# Mutational analysis of a nanobody designed against a HicB-like antitoxin

The target is a HicB-like antitoxin of toxin-antitoxin system domain-containing protein.

Target sequence: MKYLIEIFWSEEDEGYIAVVPDLPGCSAWGATPEEAIREIQDAAAAWVEACRKSGDSIPEPVTKTRNAA

Starting nanobody, numbered sequentially rather than by an antibody scheme: EVQLVESGGGLVQPGGSLRLSCAASGFLLSKIRYIGWVRRAPGKGEELVARFDIKEGSTSYADSVKGRFTISADISKNTAYLQMNSLRVEDTAVYYCARVFRLYDTDDFAIGYWGQGTLVTVSS

The predicted pose of the binder on its target:
Amino acid sequence: MKYLIEIFWSEEDEGYIAVVPDLPGCSAWGATPEEAIREIQDAAAAWVEACRKSGDSIPEPVTKTRNAA
Amino acid sequence: EVQLVESGGGLVQPGGSLRLSCAASGFLLSKIRYIGWVRRAPGKGEELVARFDIKEGSTSYADSVKGRFTISADISKNTAYLQMNSLRVEDTAVYYCARVFRLYDTDDFAIGYWGQGTLVTVSS
């Protein structure tokens, strides 16, 4: 996977949320960080497929690491 | 196996109504926090149009659909619904049912598990 993945603990969902900043709205959940990493790969594939189905261009992976604010 | 299967889409005239269904399998809606409906139209990206807090029973809607769309869930049938009234041409999109997650401690939400989608076409 070429996209940056961010993972954080969620008290609300009692687990880890993974997100892909360059794929707006793409996320997944896992009970462990390892599970969240596995799930976000499937979520990104589904996100890309939905993007193709609507005829939109697939975003390039441009986010690298956390930028200083 | 976690799946969300959307149904109920179709062709409808402006001003009409449709009810979308989202059958969940491989997990129980009672075990997650939020379920939502997302739509995607060419060139528009994704829009989270409705979100339902399974635990607290509260709802949230995008301004573009507020007052016209109603999200609900039937826990006993493990199914979520989107009632769409007063439909407009700009509501034309593929509609997806999804588990959604709050981003960090914000009021912004991200879309998780996606279904296959159901097409809604609003045209005279």

All structures and binding outcomes described here are computational predictions, not measurements.

1. The predicted binding outcome for R33T, compared with the starting parent sequence, is essentially no change. In the binder's CDR1, R33 forms a salt bridge with target E12. Threonine stays against E12 and instead hydrogen-bonds to its backbone and to target D13, which may compensate for the lost charge pairing. R33 is retained.

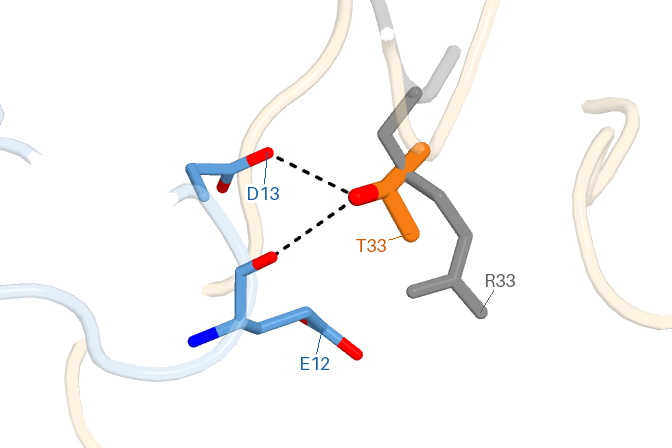
R33T beside target E12 and D13, with the old side chain in gray, the new one in orange and target residues in blue. In every panel, a dashed line is a polar contact in that particular model; the discussion ignores those that don't recur across predictions.

2. G112E is classified as strongly affinity-enhancing in the prediction. This CDR3 glycine offers only a backbone hydrogen bond to target S27, whereas glutamate lies against the strand residues S27 and A28. Binder R40 and E46 also gain contacts with target W47, while target G25 exchanges a hydrogen bond from binder E46 for packing with binder A110. The added contact apparently outweighs placing a negative charge near target E39. This design becomes the parent sequence.

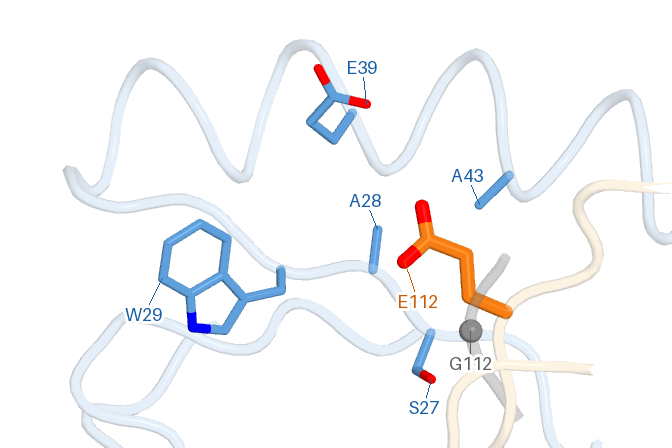
G112E with target S27, A28, W29, E39 and A43.

3. For Y104G, predicted affinity falls sharply relative to the parent sequence. The CDR3 tyrosine rests against target F8, and glycine keeps no stable contact with the target. Lost aromatic packing or a looser loop may be responsible in this sequence context. The mutation is discarded.

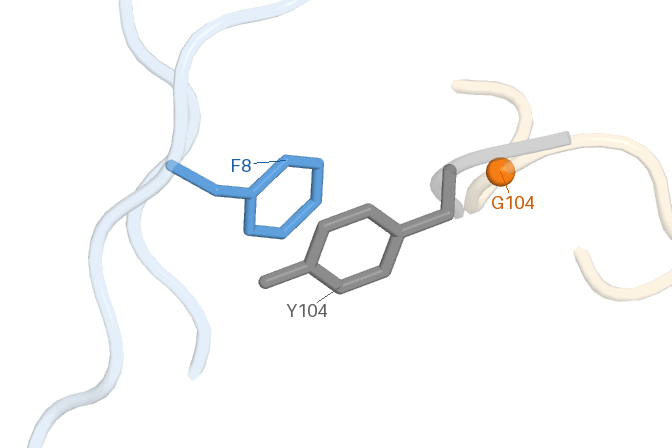
Y104G beside target F8.

4. Variant Y113F is modelled as an improved binder. Either ring at this CDR3 position sits against A46, W47 and A50 of a target helix, a largely nonpolar patch that plausibly suits a side chain without a hydroxyl. Next door, binder E112 gives up packing with target S27 and gains a hydrogen bond to the backbone of target W29. Y113F joins G112E in the parent sequence.

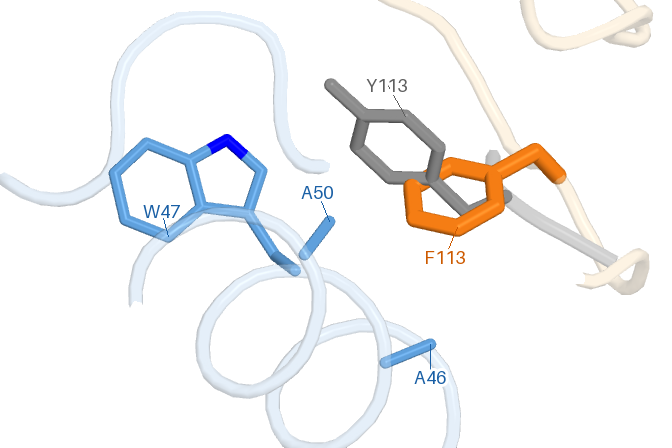
Y113F with target A46, W47 and A50.

5. Following Y104I, the complex shows severely impaired predicted binding. In the parent sequence, binder Y104 hydrogen-bonds to target E6 and contacts target F8. Isoleucine is hydrophobic but has neither ring nor hydroxyl. The variant cannot be placed reliably on the target, so the structural cause is uncertain, and Y104 stays.

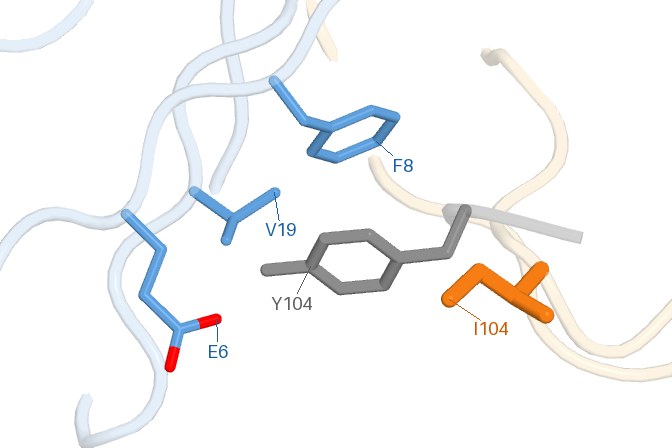
Y104I laid onto the earlier design's pose, with target E6, F8 and V19.

6. Against the parent sequence, the computed outcome for I111P is a large loss. The main chain of CDR3 residue I111 hydrogen-bonds to the main chain of target G25 and S27. Proline touches G25 and keeps a backbone hydrogen bond to S27, but the pairing between main chains disappears. Binder R40, A110 and F113 also lose contact with target C51, G25 and A46, respectively. With its present neighbours, the loop seems to accommodate this rigid residue poorly, and the design is set aside.

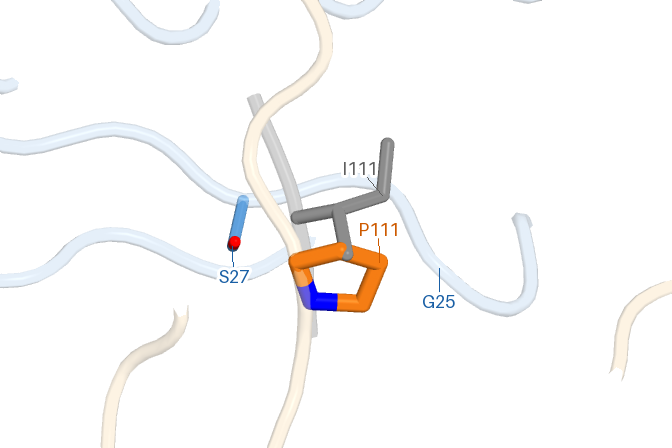
I111P with target G25 and S27.

7. Y34I is predicted to be strongly affinity-reducing. The CDR1 tyrosine lies against target E12 and hydrogen-bonds to it, which an isoleucine side chain cannot do. That missing bond is a plausible cause, although no dependable bound structure emerges to confirm it. Y34 is kept.

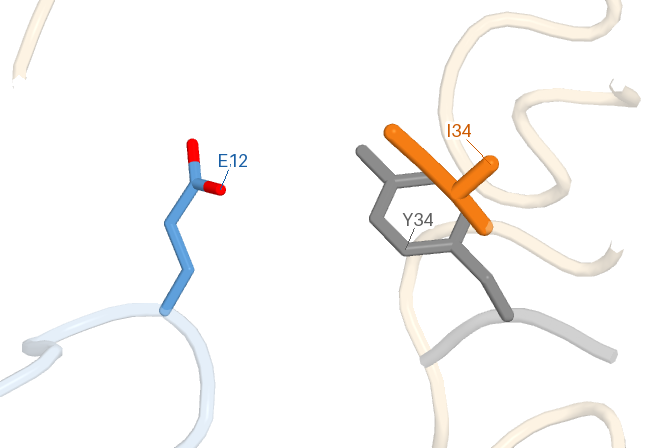
Y34I beside target E12.

8. With R102W, expected affinity drops far below that of the parent sequence. R102 in CDR3 packs against target E12 and forms a salt bridge with it. The variant's binding mode is unresolved, but a bulky, neutral indole is probably a poor partner for this acidic loop. The arginine remains.

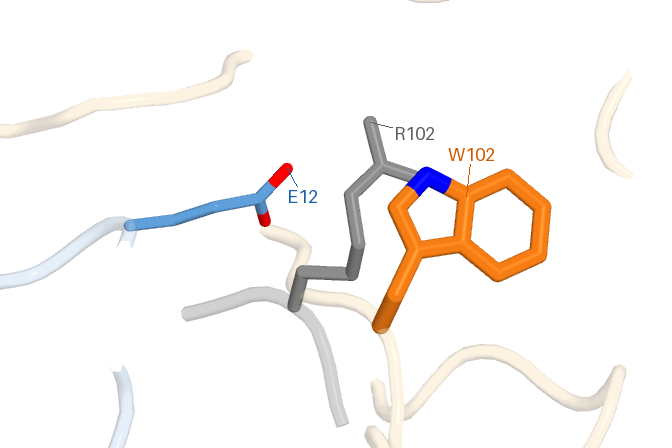
R102W beside target E12.

9. Variant I111P+E112Q behaves as a better binder in the prediction. Binder Q112 preserves the packing with target A28 and the bond to the backbone of target W29, and it hydrogen-bonds to target E39 where glutamate presented a like charge. Binder P111 contacts target G25 and here retains main-chain pairing with S27. Binder E46 gains contact with G25, while it and binder F113 lose their contacts with target W47. Design 6 differs only at position 112, so glutamine accounts for the recovery, probably by relieving repulsion. Whether proline itself helps beside glutamine is untested. Both mutations enter the parent sequence.

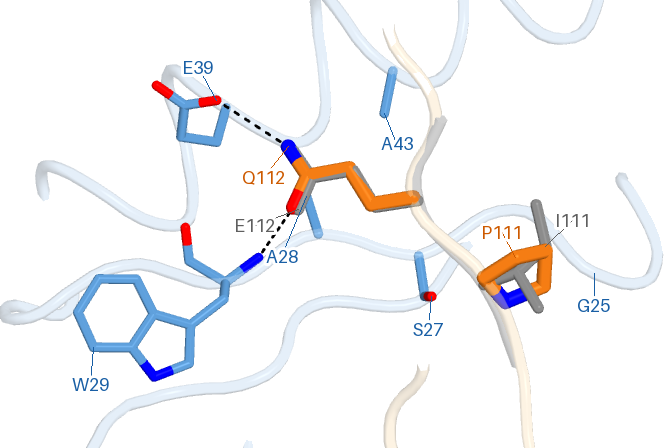
I111P+E112Q with target G25, S27, A28, W29, E39 and A43.

10. After R102H+L103D, modelled binding is greatly weakened. Histidine, shorter and mostly neutral, is unlikely to sustain the salt bridge from binder R102 to target E12. Aspartate introduces a charge where binder L103 grazes the nonpolar target residues F8 and V19. No reliable complex is obtained, and the loss cannot be assigned to either mutation alone. Neither is carried forward.

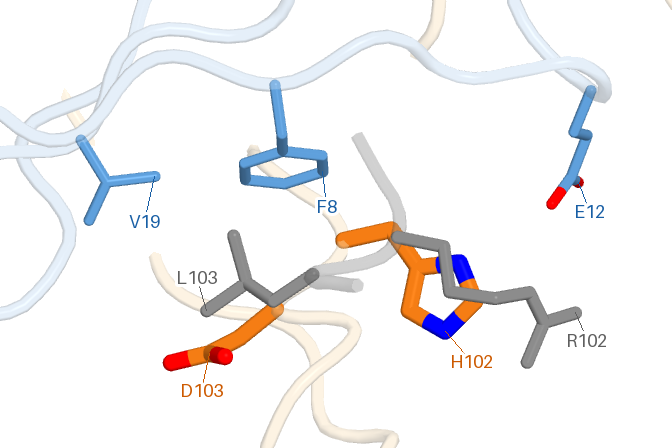
R102H+L103D with target F8, E12 and V19.

11. The predicted result of R99I, relative to the parent sequence, is a large loss. In CDR3, R99 forms a salt bridge with target D13 and lies against target W29. Isoleucine lacks both the charge and the reach, which likely matters, although the variant's own contacts cannot be established. R99 is retained.

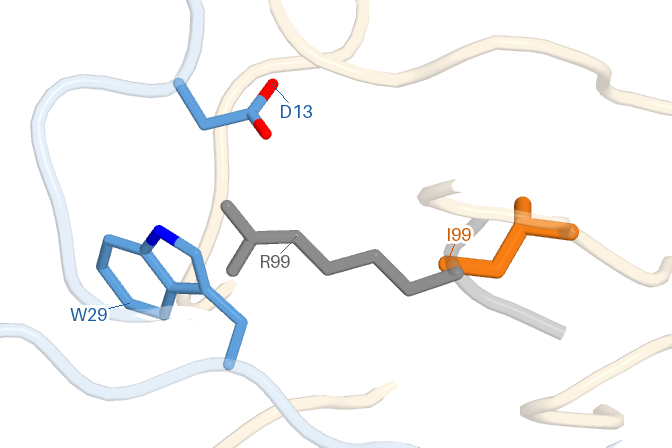
R99I with target D13 and W29.

12. F101W is computed to be strongly affinity-reducing. Like phenylalanine, tryptophan at this CDR3 position contacts target D13, I17, A28 and W29, so its direct partners do not explain the result. Elsewhere, binder R99 loses its packing with target W29 and binder R40 its salt bridge with target D56, while binder Q112 gains contact with target S27. The larger ring may shift how the nanobody sits. F101 stays.

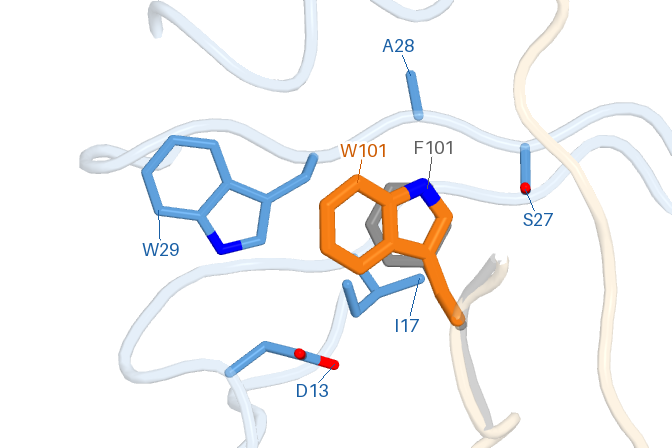
F101W with target D13, I17, S27, A28 and W29.

13. For Y104G, now made in the current parent sequence, predicted affinity stays about level. Glycine loses the hydrogen bond to target E6 and only brushes target F8, and binder R102 and A110 lose packing with target E12 and G25, respectively. These contacts do not explain the tolerance. The contrast with design 3 suggests that the intervening mutations at binder positions 111–113 reduce dependence on the tyrosine. The parent sequence is unchanged.

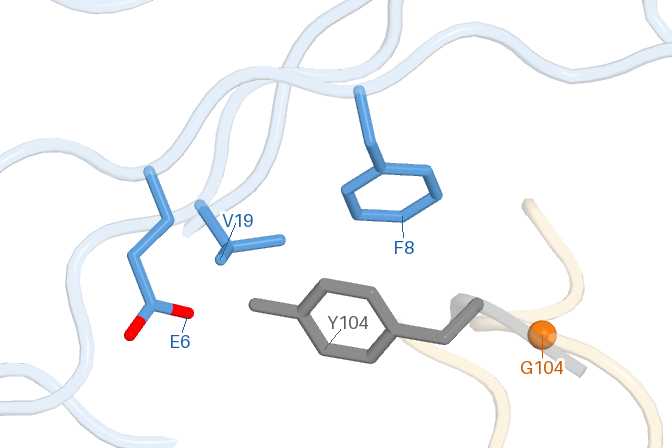
Y104G with target E6, F8 and V19.

14. Variant Q112G is modelled as a severely compromised binder. Restoring the original glycine removes packing with target A28 and the hydrogen bonds to target W29 and E39, leaving a backbone bond to target S27. Binder P111 loses its main-chain pairing with S27, and framework residues R40 and Y96 lose contact with target C51 and A50, respectively. Glutamine thus appears to help seat the surrounding interface, and it is kept.

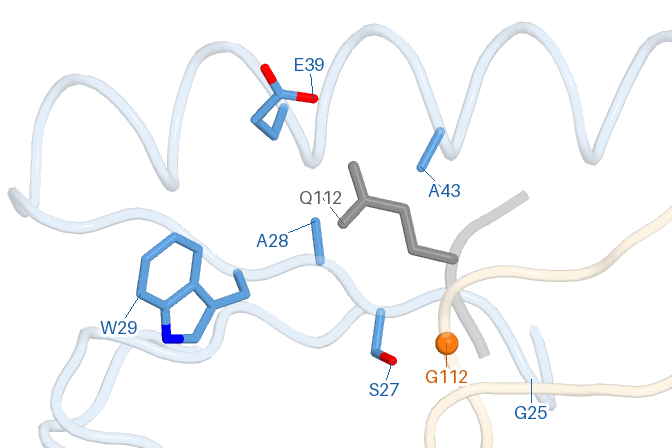
Q112G with target G25, S27, A28, W29, E39 and A43.

15. Following L103Y, the complex is predicted to bind less well. Where leucine makes only glancing contact with target F8 and V19, tyrosine packs against them and hydrogen-bonds to target E6. However, binder Y104 loses its own bond to E6, and binder A110 loses contact with target G25. The new ring may therefore displace existing interactions more than it adds to them. The mutation is not adopted.

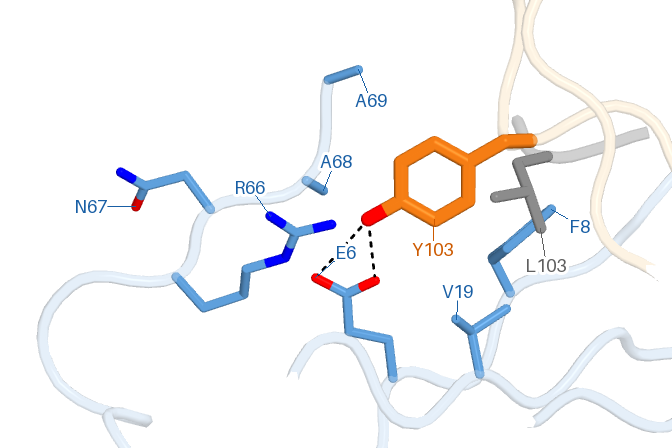
L103Y with target E6, F8, V19 and R66 through A69.

16. The expected binding outcome for L103G is a large loss relative to the parent sequence. Leucine's light contact with target F8 and V19 hardly explains this, and the variant has no well-defined placement on the target. Taken with L103Y, the result suggests that leucine supports a suitable CDR3 shape. L103 remains.

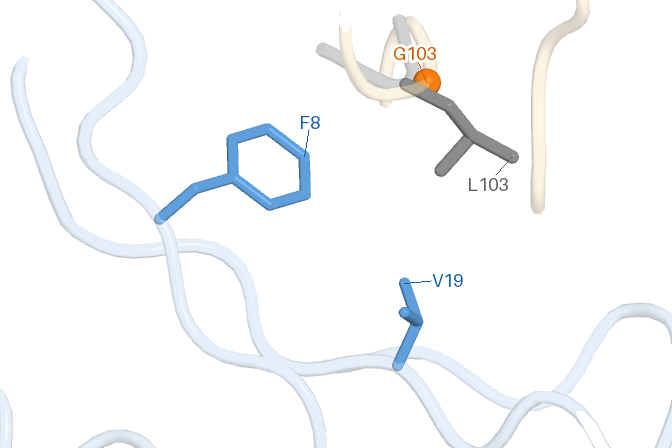
L103G with target F8 and V19.

17. R99Y is classed as strongly affinity-reducing in the prediction. Tyrosine could in principle pack against target W29, but it cannot replace the salt bridge to target D13. As with R99I, no trustworthy bound arrangement is found, and together these designs point to a need for positive charge here. R99 is kept.

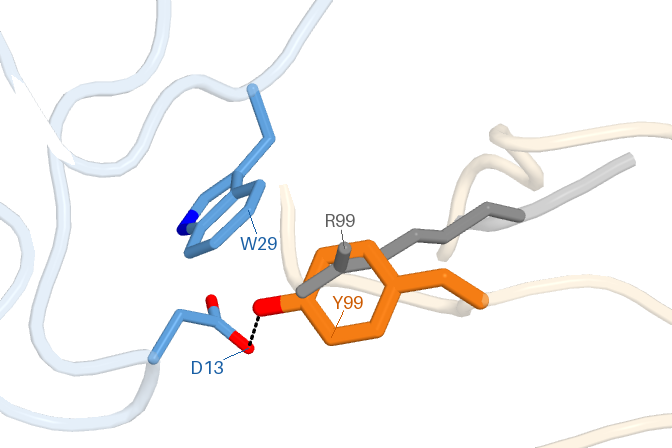
R99Y with target D13 and W29.

The best overall is design 9, which carries I111P+G112Q+Y113F relative to the starting nanobody. Its predicted binding is far better than at the start, and its interface is modelled with confidence.

Final sequence: EVQLVESGGGLVQPGGSLRLSCAASGFLLSKIRYIGWVRRAPGKGEELVARFDIKEGSTSYADSVKGRFTISADISKNTAYLQMNSLRVEDTAVYYCARVFRLYDTDDFAPQFWGQGTLVTVSS

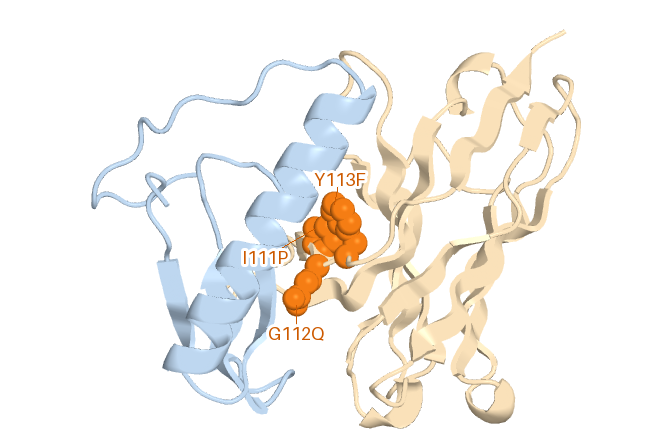
The final complex, with the target in pale blue, the binder in pale orange and side chains that differ from the start as orange spheres.

The predictions favor a binder that meets the target's acidic E12–D13 loop with positive charges and hydrogen-bond donors, supplied by R99, R102 and Y34. Binder position 33 accepts either arginine or threonine. Phenylalanine is preferred at binder position 101, against target I17, A28 and W29, and at 113, against the helical A46 and A50. Position 112 favors a neutral, polar glutamine that reaches target E39 and the W29 backbone, while the main chain at 111 pairs with target S27. Framework residues, notably R40, extend the interface along the target helix to D56.

The predictions disfavor removing the arginine at binder position 99 or 102, replacing Y34 with isoleucine, enlarging F101, exchanging L103 for glycine or tyrosine, and leaving glycine at 112. Other choices depend on context. Proline at 111 is costly beside E112 but compatible with Q112. Tyrosine is the safest residue tested at 104, since glycine is tolerated there only in the final background.